# Building a nanobody against a small clostridial domain

Pro10 is the residue to find first on this target, a small protein from Clostridia that is probably involved in Fe2+ transport. It sits in a greasy loop, Ile7 to Pro10, with Leu76 on a neighboring strand, and the binder is a nanobody that covers both. Every structure and every verdict on binding here was computed; nothing was measured.

Target sequence: MLKKGGIVLPLSMLPPGKKAVVVDIIGGESIRRRLIDMGIVRGVEILVVKNDVGPLIVGVGEMRFALGFGMAQKILVEEL

Starting nanobody: EVQLVESGGGLVQAGGSLRLSCVASGINIEFRFMAWYRQPPGNERDWVATIQGGDTVYADSVKGRFTVSRDNAKNTLYLQMNSLEPEDTATYYCWDAQTRIWGQGTLVTVSS

The predicted pose of the binder on its target:
């Protein structure tokens, strides 16, 4: 039986209710800076609140943010 | 039907290099989120590297030594492994995020 390690995928692919930890940001300085301002950096836990139609709603600590789908695709996370 | 078939594994001495291939069928790998994982004997399957479009991200343990690339004409994903060490010994798997399909793996053994 194979031991299951953590799956690493874009935040945009996680269903609502799922928690994940940021592994890295795919992309350049501009997107990294914007995500840093939201507290989204390596090692931070993110809760996916809504991922249905339209932007993702995510939680970082007490804060809630709307992320465009394209931006969420650049946030690489490990599922918890 | 979607399939991922890894090849190129084998026995290599520490410090050596090896290139793994993952041939895809049933999907077009261009611009897809795909990844390499590895499972050391008796251990969990660990993330190694990811490619999405032209962007790549690597696990800290392999950064600077491993390179992911793809050849769209051959619908093939590659993992170039340099400066191999015994701790790199594992079965290596190709993975497609959209379908969640794994390849069957190719064994890499690095001897000291």

Residues are numbered sequentially along each chain, not by an antibody scheme.

In the starting model, the binder's Phe33 (CDR1) packed on the target's Leu9, Pro10 and Leu76. In CDR2, Thr50 and Val57 also met Leu76, and Asp55 lay on Ile26. In CDR3, Trp95 covered Ile7, Ala97 touched Met13, and Arg100 formed a salt bridge with Glu79. Changes were tried in turn on the working design, which at first was this nanobody.

## Three loops over Leu9, Pro10 and Leu76

The first design combined phenylalanine 33 to tyrosine, aspartate 55 to glutamine and valine 57 to threonine. The variant was predicted to be strongly affinity-lowering, so the working design stayed as it was. The model found no reliable way to dock it, leaving no new contacts to read. Tyrosine and threonine both bring a hydroxyl group to places where the binder had been purely greasy, which may have hurt, but the three changes can't be separated.

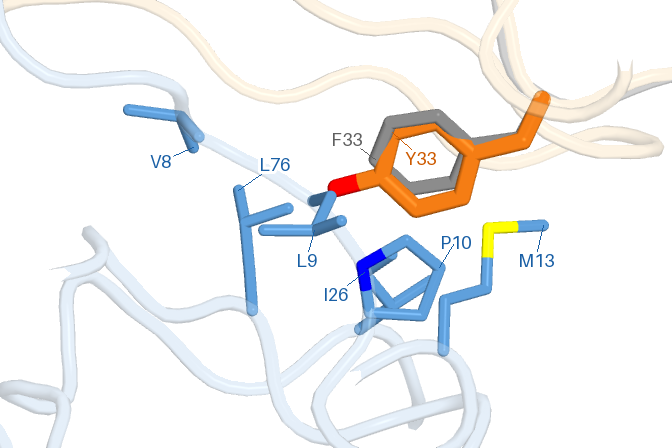
Phenylalanine 33 to tyrosine laid onto the earlier pose, with the old side chain gray, the new one orange, and the target's Leu9, Pro10 and Leu76 among the residues in blue. In every panel, a dashed line is a polar contact in that particular model; the description keeps to bonds found in a majority of the models.

The next design changed phenylalanine 33 to tyrosine, threonine 50 to phenylalanine and arginine 100 to tyrosine. Together they seemed to hurt badly in the predictions, and none was kept. Again no trustworthy pose emerged. Tyrosine can't carry arginine's positive charge, so losing the pairing with the target's Glu79 may be part of the cost, though the other two changes could matter as much.

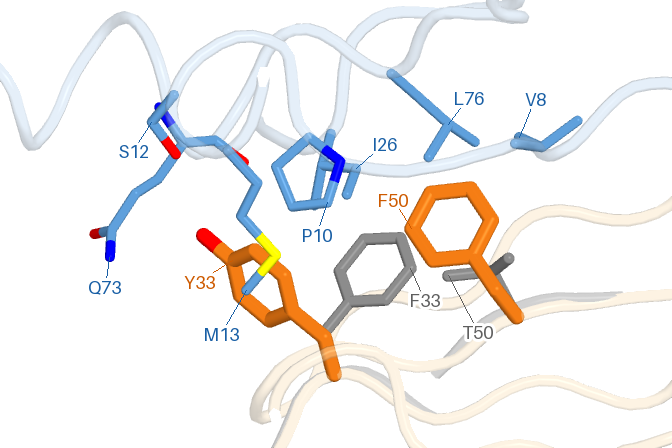
Phenylalanine 33 to tyrosine and threonine 50 to phenylalanine on the earlier pose, near the target's Pro10, Gln73 and Leu76.

Another design brought in valine 57 to tyrosine, glutamine 98 to tryptophan and arginine 100 to asparagine. With these in place, predicted binding fell a long way, and the working design was unchanged. Val57 had packed on the target's Asp24 and Leu76, while Gln98 only grazed Met13. No dependable pose replaced those contacts. Two of the new side chains are much larger than the old ones, so crowding is a possible reason.

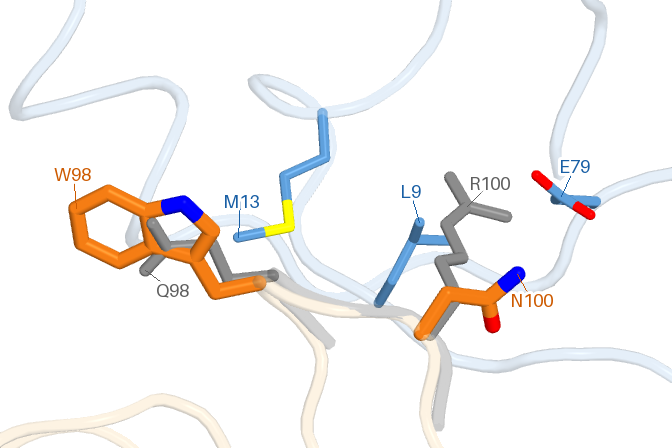
Glutamine 98 to tryptophan and arginine 100 to asparagine on the earlier pose, with the target's Leu9, Met13 and Glu79.

## Positions 33 and 50

Next came a single change, phenylalanine 33 to leucine. When it was introduced, what we saw was looser predicted binding, and phenylalanine stayed. Leucine is just as greasy but has no aromatic ring, which suggests that the ring was useful against Leu9, Pro10 and Leu76. The model gave no firm pose to confirm it.

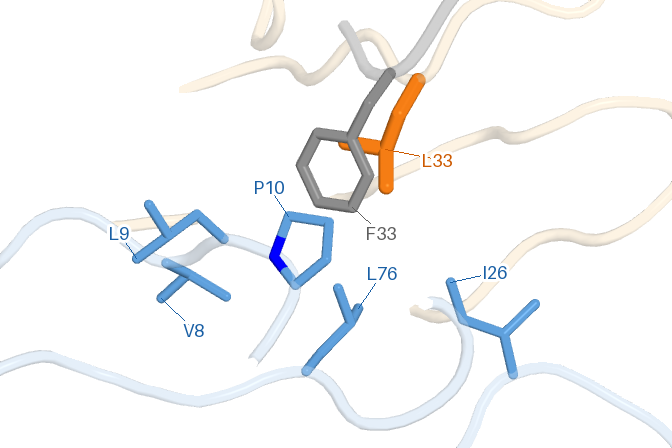
Phenylalanine 33 to leucine, near the target's Leu9, Pro10 and Leu76.

Threonine 50 to asparagine was also tried alone. The variant was predicted to be affinity-lowering by a wide margin, and threonine was retained. Thr50 sits in CDR2 against the target's Leu76. Asparagine swaps its methyl group for a polar amide, probably a poor match for leucine. The new pose was too uncertain to show more.

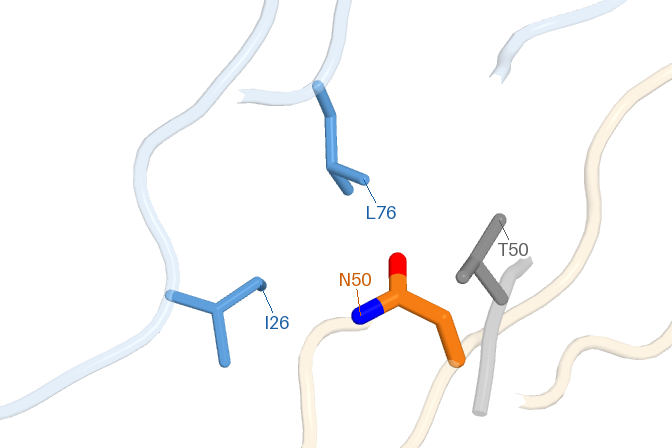
Threonine 50 to asparagine, with the target's Ile26 and Leu76.

Then phenylalanine 33 to methionine was tested. The change seemed to hurt, according to the model, and was dropped. Methionine is greasy but flexible and, like leucine, lacks a ring. That fits the same inference about aromaticity, although this variant too had no settled pose.

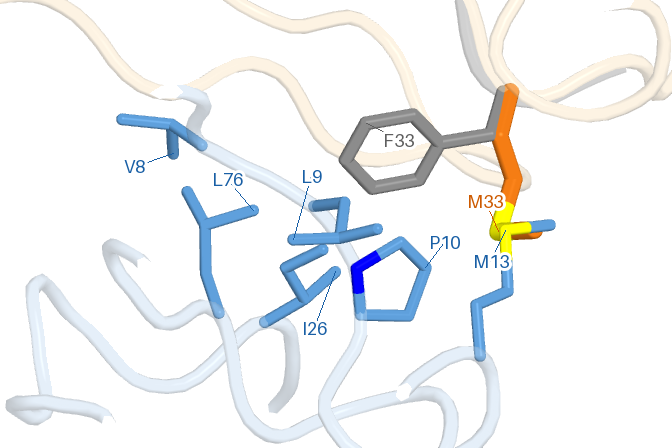
Phenylalanine 33 to methionine on the earlier pose, near the target's Leu9, Pro10 and Leu76.

## CDR1, CDR3 and the tip of CDR2

The following design joined arginine 32 to asparagine, phenylalanine 33 to isoleucine and alanine 97 to valine. With all three in place, predicted binding rose, and this became the working design. Val97 now packed on the target's Pro10 as well as Met13, plausibly because valine is larger than alanine. Ile33 gave up the old contacts of Phe33 and rested on Gln73, while position 32 had no steady contact before or after. The salt bridge from Arg100 to Glu79 disappeared, so the gain did not depend on it. Which change deserves the credit is unresolved.

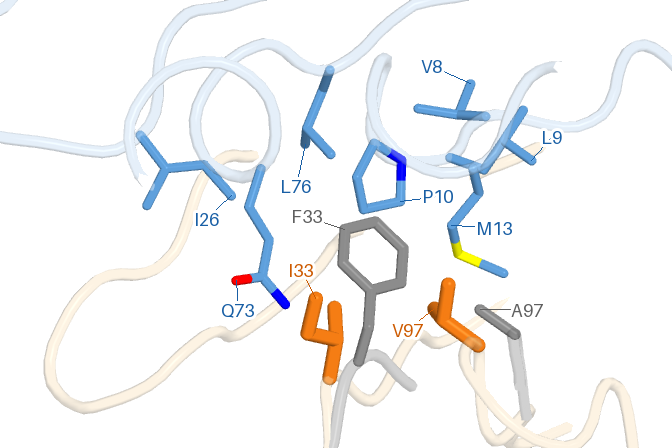
Phenylalanine 33 to isoleucine and alanine 97 to valine, with the target's Pro10, Met13 and Gln73.

Threonine 56 to alanine came next, in CDR2. Introducing it gave tighter predicted binding, so alanine 56 was carried forward. Neither side chain had a steady contact with the target, and the contacts don't explain the improvement.

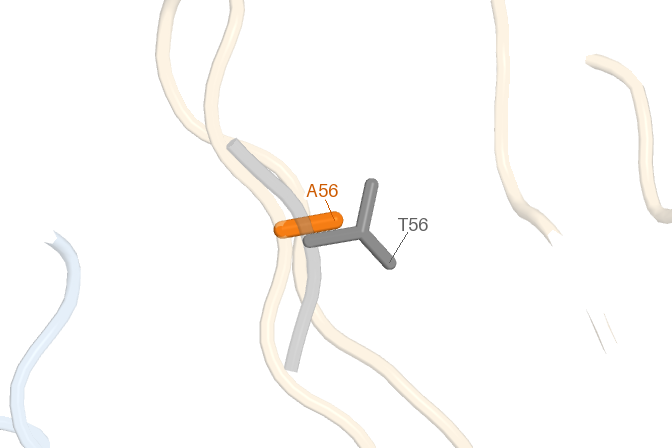
Threonine 56 to alanine, with no target residue close enough to be drawn.

## CDR2 and CDR3 together

A further design changed threonine 50 to serine, tryptophan 95 to tyrosine and valine 97 to tyrosine. The variant was predicted to be strongly affinity-lowering, and the working design stood. These positions had covered the target's Leu76, Ile7, and Pro10 with Met13, respectively. No convincing pose survived. Both tyrosines are more polar than the residues they replaced, a possible drawback over such greasy neighbors, but the trio can't be untangled.

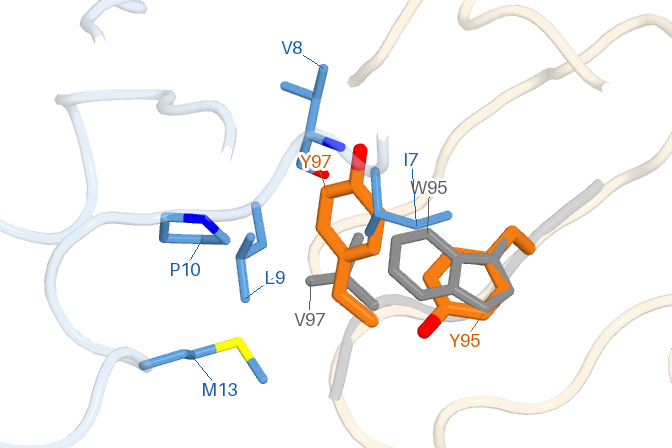
Tryptophan 95 to tyrosine and valine 97 to tyrosine on the earlier pose, near the target's Ile7, Pro10 and Met13.

The next design carried threonine 50 to asparagine, valine 57 to phenylalanine and tyrosine 58 to valine. The combination seemed to hurt severely in the predictions, and nothing was kept. Val57 had been packing on the target's Asp24 and Ile26, with Tyr58 only brushing Asp24. Asparagine 50 had already been costly alone in the starting design, so it may account for much of this, but the pose was too unclear to tell.

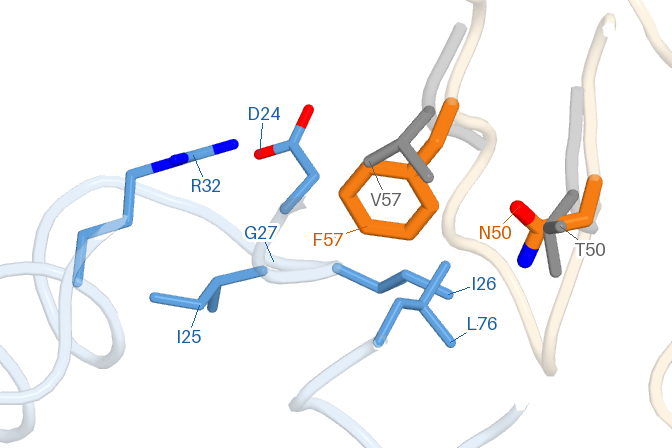
Threonine 50 to asparagine and valine 57 to phenylalanine on the earlier pose, near the target's Asp24, Ile26 and Leu76.

CDR2 was changed again with threonine 50 to phenylalanine, glutamine 52 to serine and aspartate 55 to valine. With these in place, predicted binding fell sharply, and all three were set aside. Gln52 had packed on the target's Ile26 and Gln73 and hydrogen-bonded to the backbone of Gln73; Asp55 had packed on Ile26. Phenylalanine is far bulkier than threonine and may not fit beside Leu76, but no clear pose was available to check.

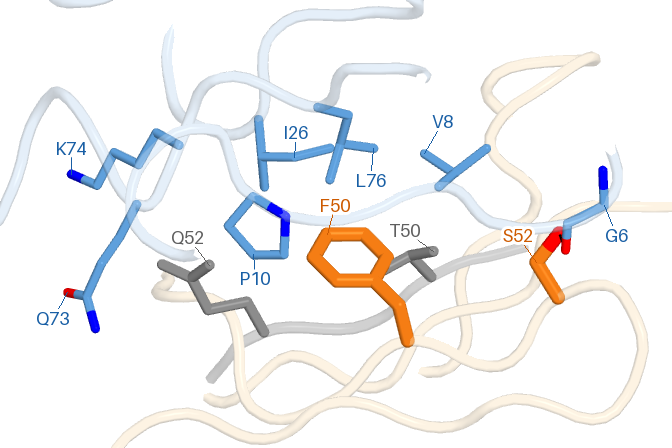
Threonine 50 to phenylalanine and glutamine 52 to serine, near the target's Ile26, Gln73 and Leu76.

## CDR3 beside Ile7 and Met13

Arginine 100 to isoleucine was tried by itself. Introducing it gave much looser predicted binding, and arginine remained. The change removes a positive charge, yet Arg100 had only been skimming the target's Leu9 and Met13. Those light contacts don't explain so large a loss, and the model offered no firm pose for isoleucine.

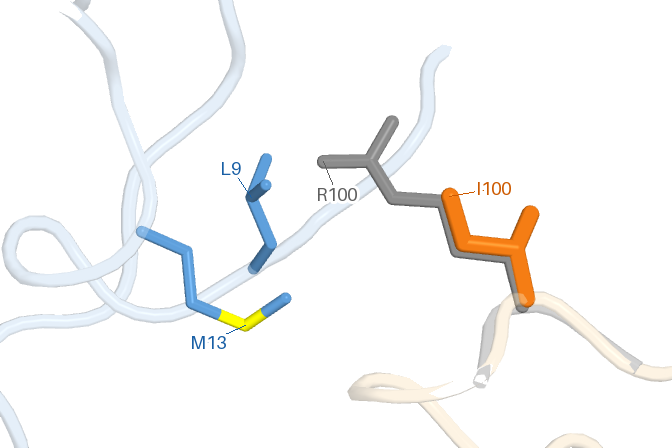
Arginine 100 to isoleucine on the earlier pose, with the target's Leu9 and Met13.

Tryptophan 95 to isoleucine was another single change. The variant was predicted to be strongly affinity-lowering, and tryptophan was kept. Trp95 had packed on the target's Ile7; isoleucine, smaller and without a ring, held no steady contact there. Arg100 regained its salt bridge with Glu79, but the binder's Glu44 lost its packing on Gly5 and Asp46 its salt bridge with Lys4.

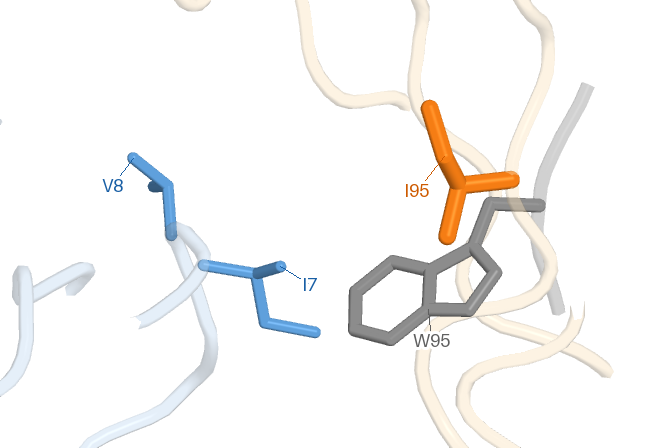
Tryptophan 95 to isoleucine, with the target's Ile7 and Val8.

## The side facing Gln73

Isoleucine 33 to phenylalanine put the original residue back into the newer background. The change seemed to help, by the model's estimate, and was carried forward. Ile33 had only skimmed the target's Pro10 and Gln73, whereas Phe33 packed on both and on Leu76, as its larger aromatic side chain might allow. Asp55 gained contact with Gly27, and Gln52 lost its hydrogen bond to the backbone of Gln73.

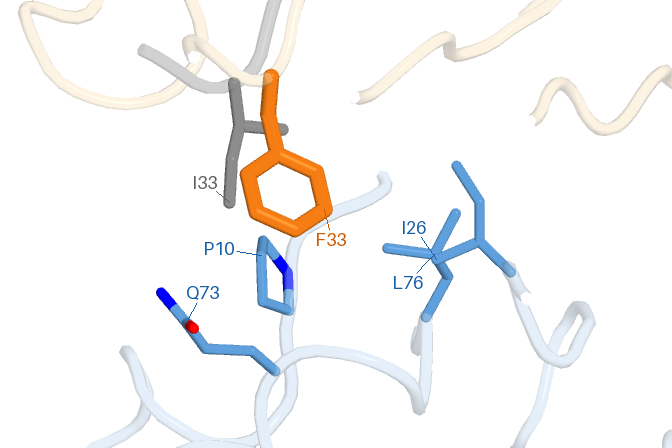
Isoleucine 33 to phenylalanine, with the target's Pro10, Gln73 and Leu76.

Glutamine 52 to phenylalanine followed, in CDR2. With it in place, predicted binding rose, and it joined the working design. Gln52 had been loosely placed near the target's Ile26 and Lys74, while Phe52 packed on Gln73. The broader aromatic surface probably suits that neighbor better.

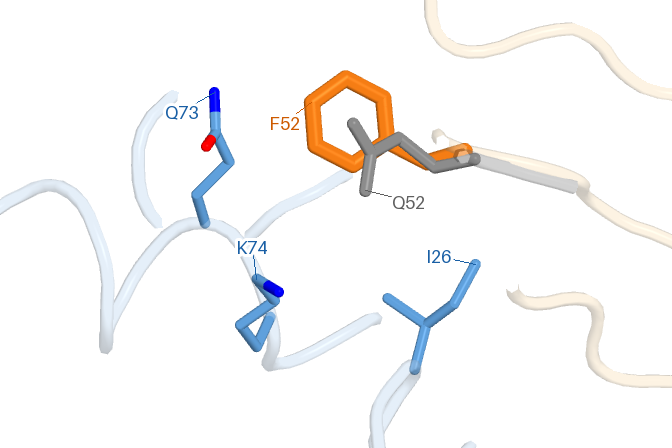
Glutamine 52 to phenylalanine, near the target's Ile26, Gln73 and Lys74.

Valine 57 to glutamine was tested alone. Introducing it gave far looser predicted binding, and valine stayed. The binder shifted to a different pose, in which Gln57 left Asp24 and Ile26, hydrogen-bonded to Ser12 and Gln73, and packed on Met13 and Phe69. A polar side chain probably suits the original site poorly, and the new hydrogen bonds did not make up for the move.

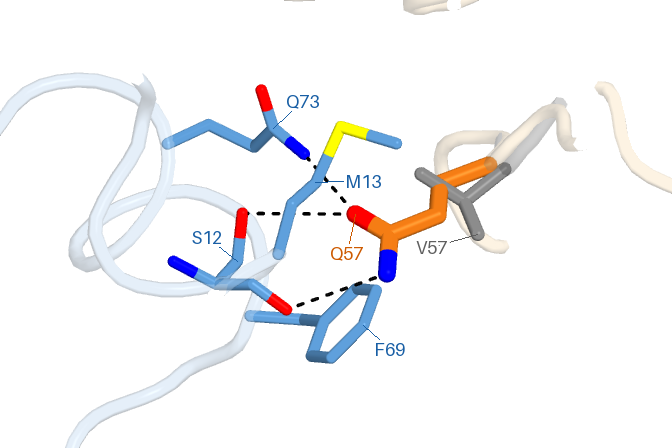
Valine 57 to glutamine, with the old binder laid onto the new pose near the target's Ser12, Met13, Phe69 and Gln73.

The best design overall was therefore the one with phenylalanine 52. It differs from the start by asparagine 32, phenylalanine 52, alanine 56 and valine 97, and is predicted to bind far better.

Final nanobody: EVQLVESGGGLVQAGGSLRLSCVASGINIEFNFMAWYRQPPGNERDWVATIFGGDAVYADSVKGRFTVSRDNAKNTLYLQMNSLEPEDTATYYCWDVQTRIWGQGTLVTVSS

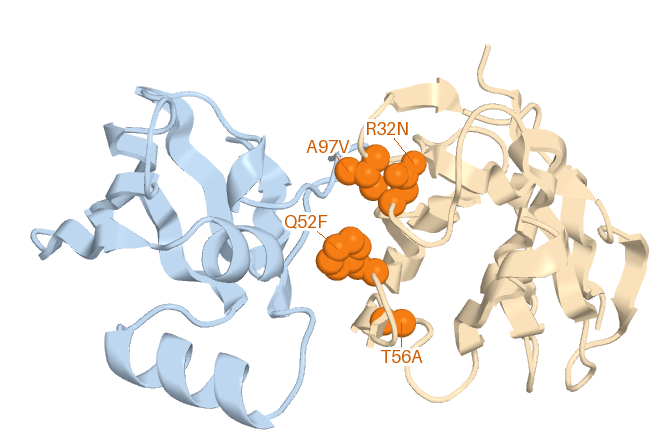
The whole final complex, with the target pale blue, the binder pale orange, and the side chains that differ from the start shown as orange spheres.

## What this target wants from a binder

The predictions favor aromatic side chains over the greasy loop and its edges. Position 33 wants phenylalanine for Pro10, Gln73 and Leu76: leucine and methionine did worse alone, and isoleucine was improved on. Position 95 wants tryptophan over Ile7, and position 52 gains from phenylalanine against Gln73.

Around them, small and snug seems best. Threonine 50 suits Leu76, with asparagine a clear thing to avoid; serine and phenylalanine failed only in company. Valine 57 suits Asp24 and Ile26, and glutamine there should be avoided, while threonine, tyrosine and phenylalanine are doubtful. Valine 97 looks good on Met13, but arrived with other changes. Arginine 100 is worth keeping, for reasons the contacts leave open, and aspartate 55, on Ile26 and Gly27, was replaced only in failed combinations.

The framework was never varied, so its value is inferred from the model alone. There, Tyr37 hydrogen-bonds to the backbone of Val8, Arg45 pairs backbone to backbone with Gly5, Trp47 packs on Leu2, Val8 and Val23, and Asp60 forms a salt bridge with Arg42. Lysine 63 places a second positive charge near that same arginine, an untested weak spot.